Side-chain replacements in an antibody Fv against a head-tail adaptor protein

The binder covered a surface of the Thermosporothrix head-tail adaptor protein made up of a greasy helix face, neighboring strands and loops with scattered charges. All structures and binding outcomes here came from computational prediction, and none was measured at the bench.

Target sequence: MTIISDEDLQAFSDLATELALKDMCDVLRETRTPDGQGGTEITWTVVATVPCALIDSGQSPQEVVIAERLQGKTLKRLLVPRLTDIRGADRLRINGITYKVIDLYDPTSYEVLRRVAVEQLA

Starting Fv: VH: EVKLQESGAELVKPGASVKLSCKASGYTFTHYYMDWVKQRPGQGLEWIGNIYPRNGKTNYNEKFKNKATLTVDTSSSTAYMQLSSLTSDDSAVYYCARSWTTSPDSQYKSMDFWGQGTSVTVSS VL: DIVMTQSQKFMSTSVGDRVSITCKASQNIDVYVSWYQQKPGKSPKPLIYWAELRQTGVPDRFTGSRSGTDFTLTISNVQSEDLADYFCEQSGSSPPTFGAGTKLELK

Computed backbone of the complex, before any changes:
């Protein structure tokens, strides 16, 4: 077992974010507001903008399973700062391109960046 | 501006010890790992180990754990590597390199800045 | 230890060509490969991390890619200053290990 404090993990995350995450990601979240007629209006609002890097997917066990579900659609790995609040229903916009969240990897070790499996929508 | 200034060339006798230094400037010394790498002609590059200056924690390549000792002096922003019981196989260029990580327990490291190297020659 | 194999020790090219340098990992290391350029008498210069991302200041004619455990550094539009040794490094499993290098030469 490695003796790594939360302070050290955050310091590593800050460095990795500064050095490796050179794009910006808008986190778009569905917002429901009353429409005045007993229903709701759905809008997508930017709830956060964070540094990111988008790479082709790796070969983690999780990614192999996800790739089988996609059948010909391109899976990408998005990296964002540790503790970034991204939820399964969010949309992600990077350099004008919108992505759908496919999976929110569960960390099983000391990871200083959050990984998200994504698929391009448009 | 990031700089890693390594100590000068060493000519040493077999069986002796040598202590190499790597003085860092232009960044927060305690926030990055300092890695050491050996380069010999025909043998390529070999990772020796690293040290995290904030807490002094070391990781060694098993091959070098009885050869190299890594230390730091945070007050002078200097990393050290001592090589003991020198033999001709220890003749090489030794680099320090800072690294950052996405998995601090042993993996997912990137060495993004390297020192100029220190030549060690063990003559018999 | 993970073995990183660069099967070609030398590659000959001409200015303006496209060249691909390959590196094979002995087991799955995910995306955790870096590429370095080294010129005689100089320390290694980082080019690529995480298999495909360029270090700051590296020209976009340098690209990295991965297919399984096969990793490729591609140099498009080779320039005379690109003639150097190129090394891969894996950091997906401890200890980090390096390929033996590929020397890029003019024809």
């Amino acid at each position: 077992m490695t003796i790594i404090s939360d302070e050290d993990l955050q310091a590593f995350s800050d460095l990795a974010t500064e050095l490796a995450l050179k794009d910006m990601c808008d986190v778009l979240r569905e917002t429901r507001t009353p429409d005045g007629q007993g229903g709701t209006e759905i809008t997508w609002t930017v709830v956060a903008t964070v540094p990111c890097a988008l790479i082709d997917s790796g070969q983690s066990p999780q990614e192999v399973v996800i790739a089988e579900r996609l059948q010909g659609k391109t899976l990408k790995r998005l990296l964002v700062p540790r503790l970034t609040d991204i939820r399964g229903a969010d949309r992600l916009r990077i350099n004008g391109i919108t992505y759908k969240v496919i999976d929110l990897y569960d960390p099983t070790s000391y990871e200083v960046l959050r990984r998200v499996a994504v698929e391009q929508l448009a | 501006e990031v700089k890693l200034q390594e100590s000068g060339a060493e000519l040493v006798k077999p069986g002796a010890s040598v202590k190499l230094s790597c003085k860092a400037s232009g960044y927060t010394f305690t926030h990055y790992y300092m890695d050491w790498v050996k380069q010999r002609p025909g043998q390529g590059l070999e990772w020796i180990g690293n040290i995290y200056p904030r807490n002094g924690k070391t990781n060694y390549n098993e091959k070098f754990k009885n050869k190299a000792t890594l230390t730091v002096d945070t007050s002078s922003s200097t990393a050290y590597m001592q090589l003991s019981s020198l033999t001709s196989d220890d003749s090489a260029v030794y680099y320090c390199a800072r690294s950052w990580t996405t998995s601090p327990d042993s993996q997912y490291k990137s060495m993004d800045f390297w020192g100029q190297g220190t030549s060690v020659t063990v003559s018999s | 230890d993970i073995v990183m194999t660069q099967s070609q020790k030398f590659m000959s090219t001409s200015v303006g060509d496209r060249v691909s340098i390959t590196c094979k990992a002995s087991q799955n290391i995910d995306v955790y490969v870096s590429w370095y350029q080294q010129k005689p008498g100089k320390s290694p210069k980082p080019l690529i991390y995480w298999a495909e991302l360029r270090q700051t200041g590296v020209p976009d004619r340098f690209t990295g890619s991965r297919s399984g455990t096969d990793f490729t550094l591609t140099i498009s539009n080779v320039q005379s200053e690109d003639l150097a040794d190129y090394f891969c490094e894996q950091s997906g499993s401890s200890p980090p290990t390096f390929g033996a290098g590929t020397k890029l030469e003019l024809k």

H: and L: mark the binder's heavy and light chains, and residues without a prefix belong to the target. Numbering runs sequentially along each chain. At the start, the heavy chain lay over Phe12, Leu15 and Leu19, while the light chain covered Ala20, Ile55 and Arg77. Each step was compared with the baseline, the best design up to that point.

Step 1. In simulations, the variant with H:threonine 102 to tyrosine and L:tyrosine 49 to tryptophan was predicted to bind far less favorably than the baseline. H:Thr102, in CDR-H3, had touched Leu113 and formed a backbone hydrogen bond with Val112. Framework residue L:Tyr49 had rested on Ala20 and hydrogen-bonded to its backbone. The variant had no reliable pose. Either larger ring may have crowded the interface, and tryptophan also lacked the tyrosine hydroxyl.

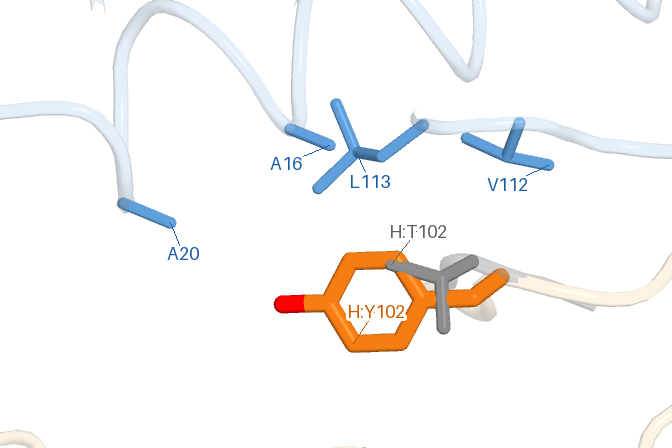
H:threonine 102 to tyrosine near Val112 and Leu113, with the old side chain gray, the new one orange and target residues blue. These views use one predicted model apiece and draw its polar contacts as dashes; the text goes by what most predictions agree on, which may be fewer bonds.

Step 2. Had H:proline 104 to arginine been adopted, the predicted hold on the target would have been much weaker. This CDR-H3 proline had nestled against Ile4, Phe12 and Tyr110, and the variant could not be placed with confidence. Trading a rigid ring for a long, charged chain may have unsettled the loop in this background.

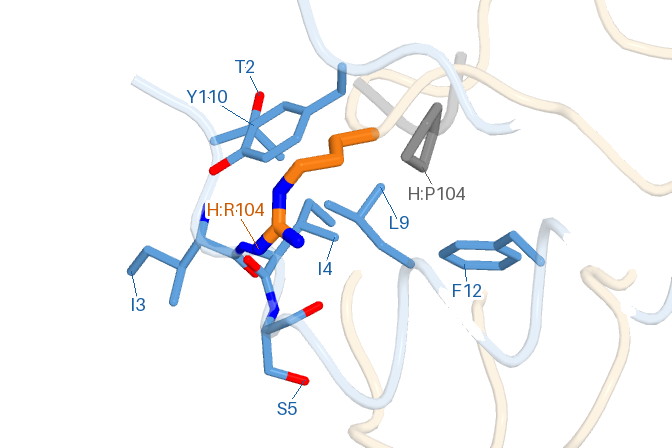
H:proline 104 to arginine, laid onto the earlier pose near Ile4, Phe12 and Tyr110.

Step 3. With H:tyrosine 32 to leucine, the computed affinity rose, and this became the baseline. In CDR-H1, leucine kept the tyrosine's contacts with Leu15 and Leu19. H:His31 now reached Leu15 and L:Asn28 settled against Gln59, though H:Thr102 lost its packing on Val112. A smaller aliphatic side chain probably fitted the helix's leucines more comfortably.

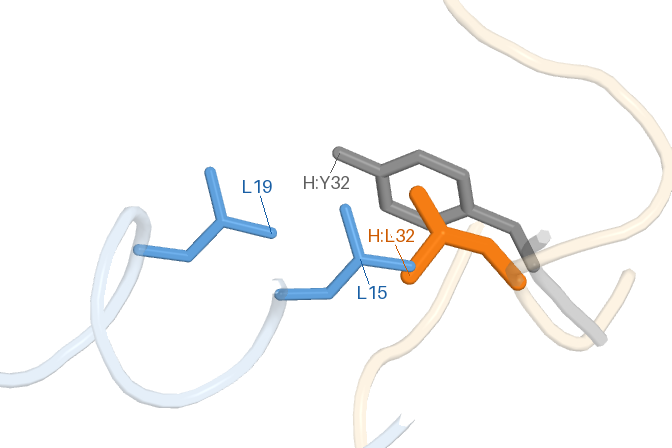
H:tyrosine 32 to leucine beside Leu15 and Leu19.

Step 4. The variant combining H:proline 104 to arginine with L:tyrosine 32 to phenylalanine was predicted to bind more favorably than the baseline, and both replacements were carried forward. Proline had by now been touching Ile4 and Val112. Arginine lay along Thr2, Ile4 and Leu9, hydrogen-bonded to the Ile4 backbone and formed a salt bridge with Asp6. H:Tyr33 and H:Tyr52 also picked up Ile3, while the light chain lost its hydrogen bonds to Gln59. Either ring at L:32, in CDR-L1, only grazed Arg77.

Arginine's long stem and charged tip seemed suited to the target's greasy, acidic N-terminus. Its different showing in step 2 suggested a dependence on H:Leu32, L:Phe32 or both.

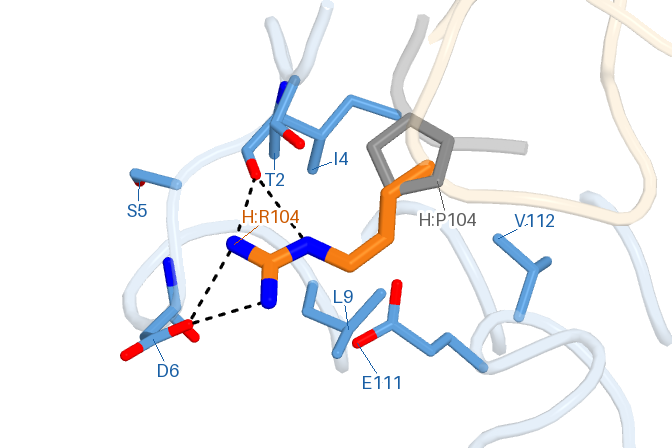
H:proline 104 to arginine among Thr2, Ile4, Asp6 and Leu9.

Step 5. Had H:serine 103 to threonine and L:aspartate 30 to leucine been adopted, the target would have been held far more weakly in the model. No trustworthy pose emerged. The CDR-H3 serine had only brushed Tyr110 and Val112, whereas the CDR-L1 aspartate had formed a salt bridge with Arg77, despite nearby Glu63. Losing that bridge was a plausible cause, but so was adding a branch within the heavy-chain loop.

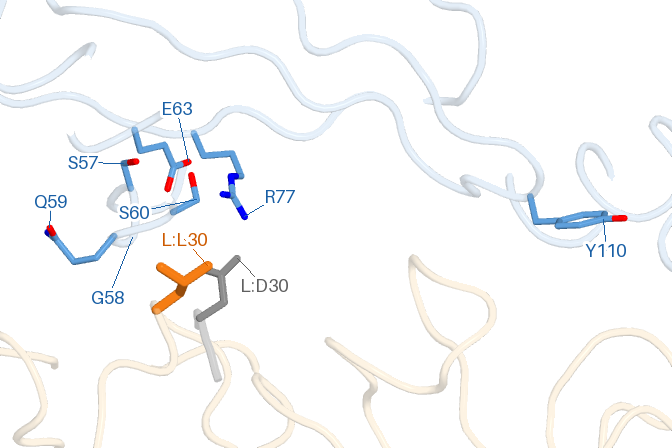
L:aspartate 30 to leucine near Gly58, Glu63 and Arg77.

Step 6. With H:tyrosine 33 to threonine, H:tyrosine 52 to leucine and H:asparagine 55 to glutamine, predicted affinity fell. The tyrosines, in CDR-H1 and CDR-H2, had both covered Ile3, Ile4 and Phe12. Threonine made no lasting contact, and leucine reached only Thr2 and Phe12. Glutamine exchanged the asparagine's hydrogen bond to the Ile3 backbone for one to Ser5. Together, the replacements apparently left this hydrophobic patch less well covered.

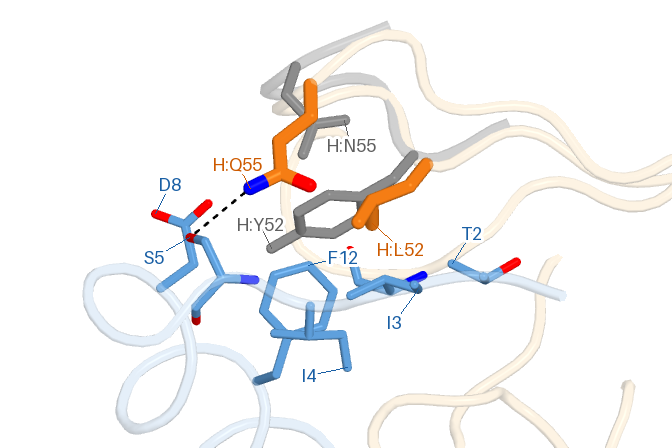
H:tyrosine 52 to leucine and H:asparagine 55 to glutamine near Ile3, Ser5 and Phe12.

Step 7. In simulations, the H:aspartate 105 to threonine variant was predicted to bind less favorably than the baseline. This CDR-H3 aspartate had merely skimmed Met1, and threonine had no persistent contact. However, H:Arg104 lost its hydrogen bond to Ile4, and H:Tyr52 and H:Lys57 came off Ile3. The cost therefore looked indirect, perhaps through a change in loop shape.

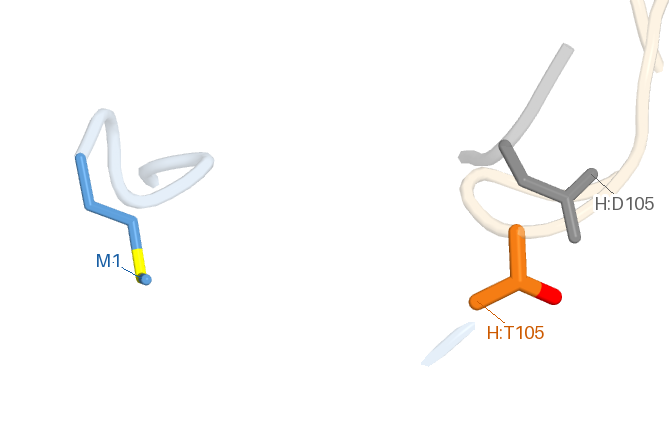
H:aspartate 105 to threonine near Met1.

Step 8. Had L:phenylalanine 32 to isoleucine been adopted, the modelled grip would have been much weaker. Only a glancing contact with Arg77 vanished locally, too little to explain the drop. Farther away, H:Tyr33 lost Ile3, and H:Tyr52 lost Ile3 and Ile4. The aromatic ring may have supported the binder's own loops in a way isoleucine could not.

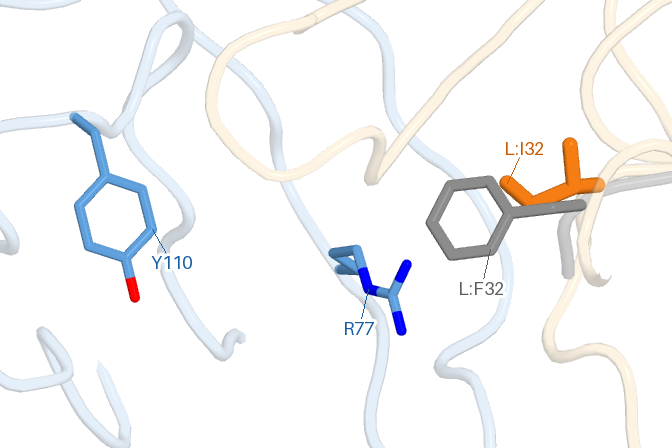
L:phenylalanine 32 to isoleucine near Arg77 and Tyr110.

Step 9. With H:arginine 104 to proline, L:valine 31 to isoleucine and L:glutamate 52 to methionine, computed affinity fell sharply. Proline gave up the Asp6 salt bridge and the Ile4 hydrogen bond, and hardly reached Ile4 at all. Both light-chain positions still touched Ile55. Methionine, in CDR-L2, removed a like-charge pairing with Asp56, but also the hydrogen bond to its backbone. The loosened N-terminus was a likely contributor, although no replacement was isolated.

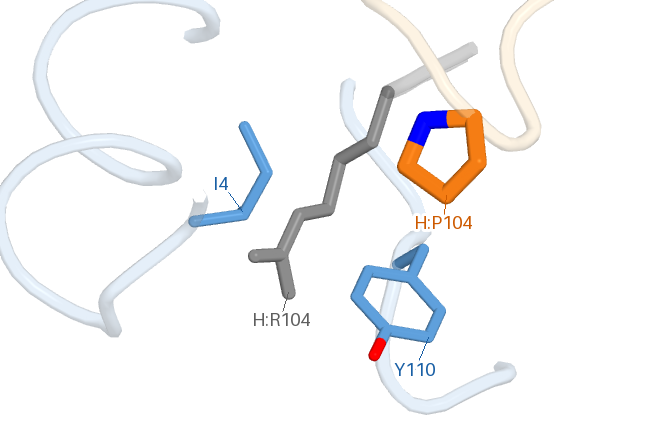
H:arginine 104 to proline near Ile4 and Tyr110, with the old binder laid onto the new pose.

Step 10. The H:threonine 101 to glutamate variant was computed to bind far less favorably than the baseline. This CDR-H3 threonine had sat lightly against Phe12, Ala16 and Val112, a nonpolar setting with little to offer a carboxylate. Glutamate found no stable partner, and the loop appeared to shift. H:Tyr108 gained Arg77 and Leu79, while H:Tyr33 and H:Tyr52 lost Ile3.

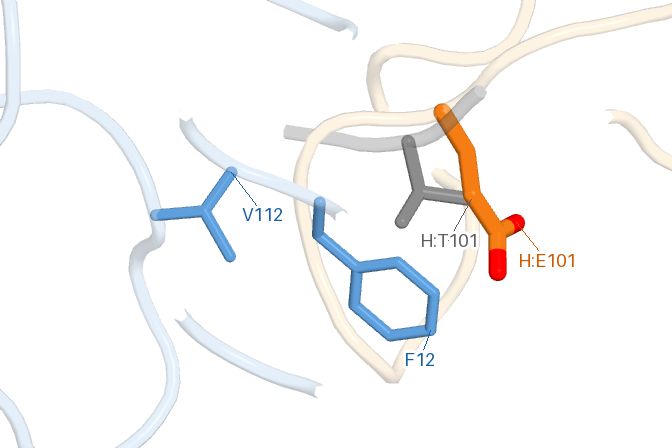
H:threonine 101 to glutamate beside Phe12 and Val112.

Step 11. Had the baseline taken on H:threonine 101 to serine, H:serine 106 to glycine and H:lysine 109 to isoleucine, it was predicted to hold the target more tightly. All three CDR-H3 replacements were kept. Serine retained the threonine's light contacts, glycine newly brushed Ile3, and position H:109 stayed clear of the target. H:Lys57 gained a hydrogen bond to the Thr2 backbone, while H:Tyr33 and H:Asn59 let go of Ile3. These small changes did not clearly explain the gain or single out a replacement.

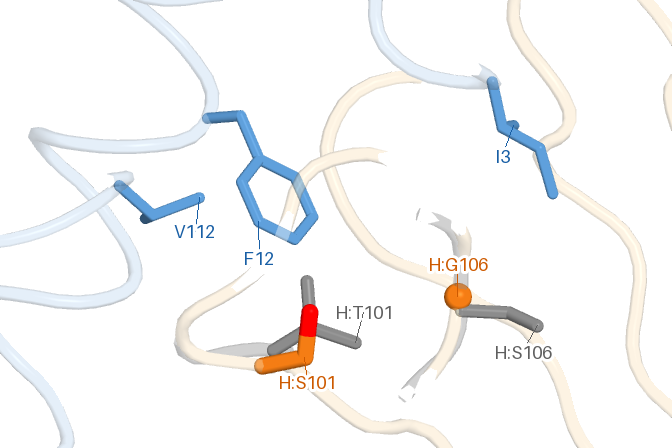
H:threonine 101 to serine and H:serine 106 to glycine near Ile3, Phe12 and Val112.

Step 12. With H:aspartate 105 to serine, predicted affinity stayed about where it was, so aspartate remained. Both residues skimmed Met1 and Ile3, and H:Tyr52 lost its contact with Asp8. The charge thus seemed dispensable, hinting that threonine's branching had been the problem in step 7, though the baseline had since changed.

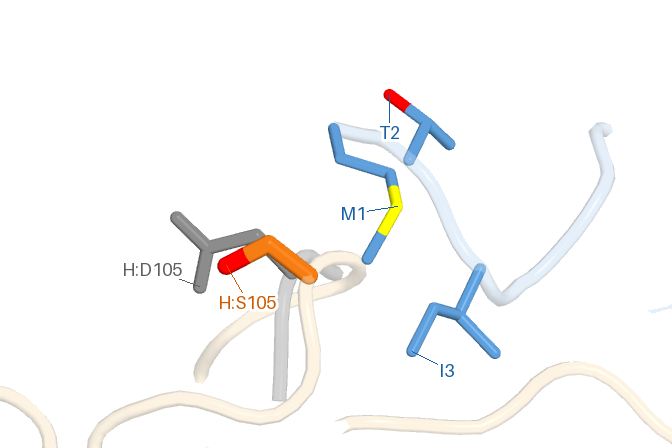
H:aspartate 105 to serine near Met1, Thr2 and Ile3.

Step 13. In simulations, the variant with L:asparagine 28 to glutamine, L:valine 31 to tryptophan and L:leucine 53 to isoleucine was predicted to bind much less favorably. Glutamine loosened the CDR-L1 contact with Gln59. Tryptophan and isoleucine both stayed on Ile55, and tryptophan also reached Arg77. Across the interface, H:Lys57 lost its hydrogen bond to Thr2. The bulky ring may have nudged the Fv out of place, but the contacts left the size of the drop unexplained.

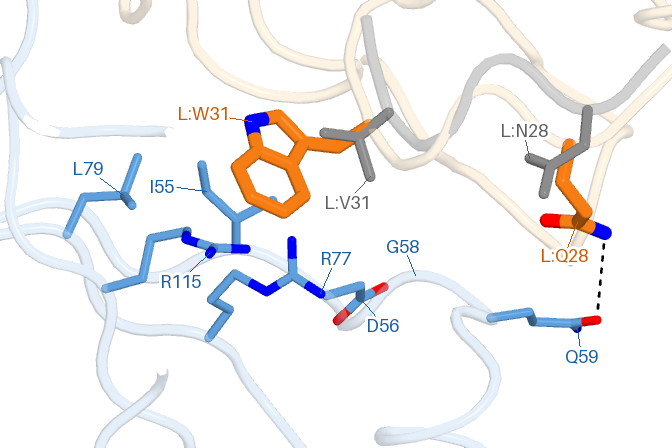
L:valine 31 to tryptophan and L:asparagine 28 to glutamine near Ile55, Gln59 and Arg77.

Step 14. Had H:leucine 32 to asparagine, H:tyrosine 33 to serine and H:tyrosine 52 to arginine been adopted, the expected hold would have been far weaker. The model found no dependable pose. The old side chains had together covered Ile3, Ile4, Phe12 and Leu15, and polar substitutes presumably matched that greasy surface poorly, even with Asp8 nearby for the arginine.

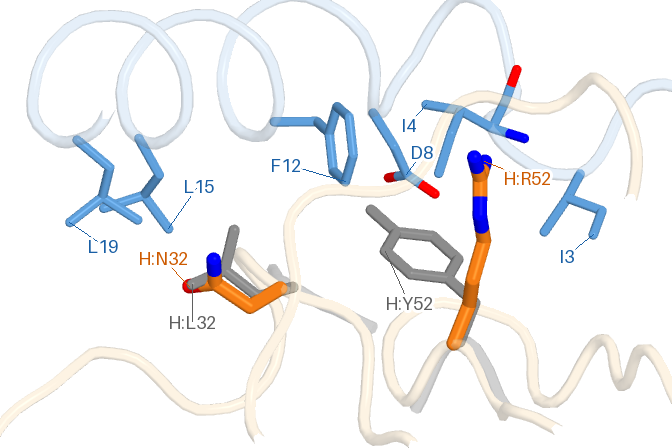
H:tyrosine 52 to arginine and H:leucine 32 to asparagine, laid onto the earlier pose near Asp8, Phe12 and Leu15.

The best design came from step 11. It carried H:Leu32, H:Ser101, H:Arg104, H:Gly106, H:Ile109 and L:Phe32, had a confidently modelled interface, and was predicted to bind far better than the starting Fv.

Final Fv: VH: EVKLQESGAELVKPGASVKLSCKASGYTFTHLYMDWVKQRPGQGLEWIGNIYPRNGKTNYNEKFKNKATLTVDTSSSTAYMQLSSLTSDDSAVYYCARSWSTSRDGQYISMDFWGQGTSVTVSS VL: DIVMTQSQKFMSTSVGDRVSITCKASQNIDVFVSWYQQKPGKSPKPLIYWAELRQTGVPDRFTGSRSGTDFTLTISNVQSEDLADYFCEQSGSSPPTFGAGTKLELK

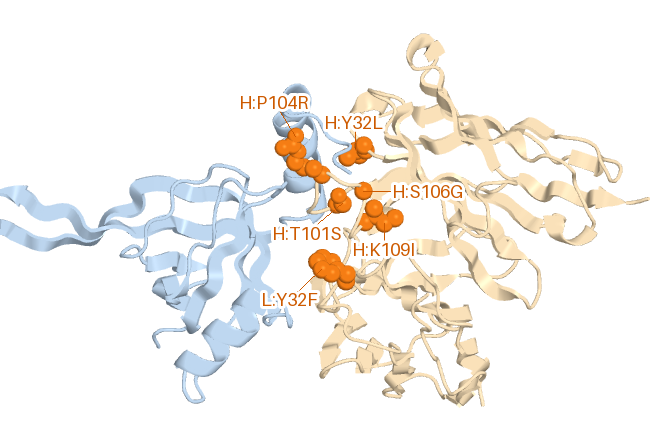
The whole final complex, with the target pale blue, the binder pale orange and side chains that differ from the start as orange spheres.

Overall, the predictions favored hydrophobic cover for the target's N-terminus and helix: leucine at H:32 against Leu15, and tyrosines at H:33 and H:52 over Ile4 and Phe12. With H:Leu32 and L:Phe32 present, they favored arginine at H:104, reaching Asp6 and the N-terminal backbone. They also preferred a small neutral residue at H:101, aspartate or serine at H:105, and an aromatic ring at L:32.

The best models retained H:Thr102 against the Val112 backbone, L:Tyr49 on Ala20 and L:Asp30 paired with Arg77, though these were only changed in combinations. H:Trp100 on the helix and L:Trp50 on Leu79 and Leu113 also carried the interface but were never varied. The predictions argued against glutamate at H:101, threonine at H:105 and isoleucine at L:32 and, less directly, against added bulk at H:102, L:31 or L:49 and polar replacements over the hydrophobic patch.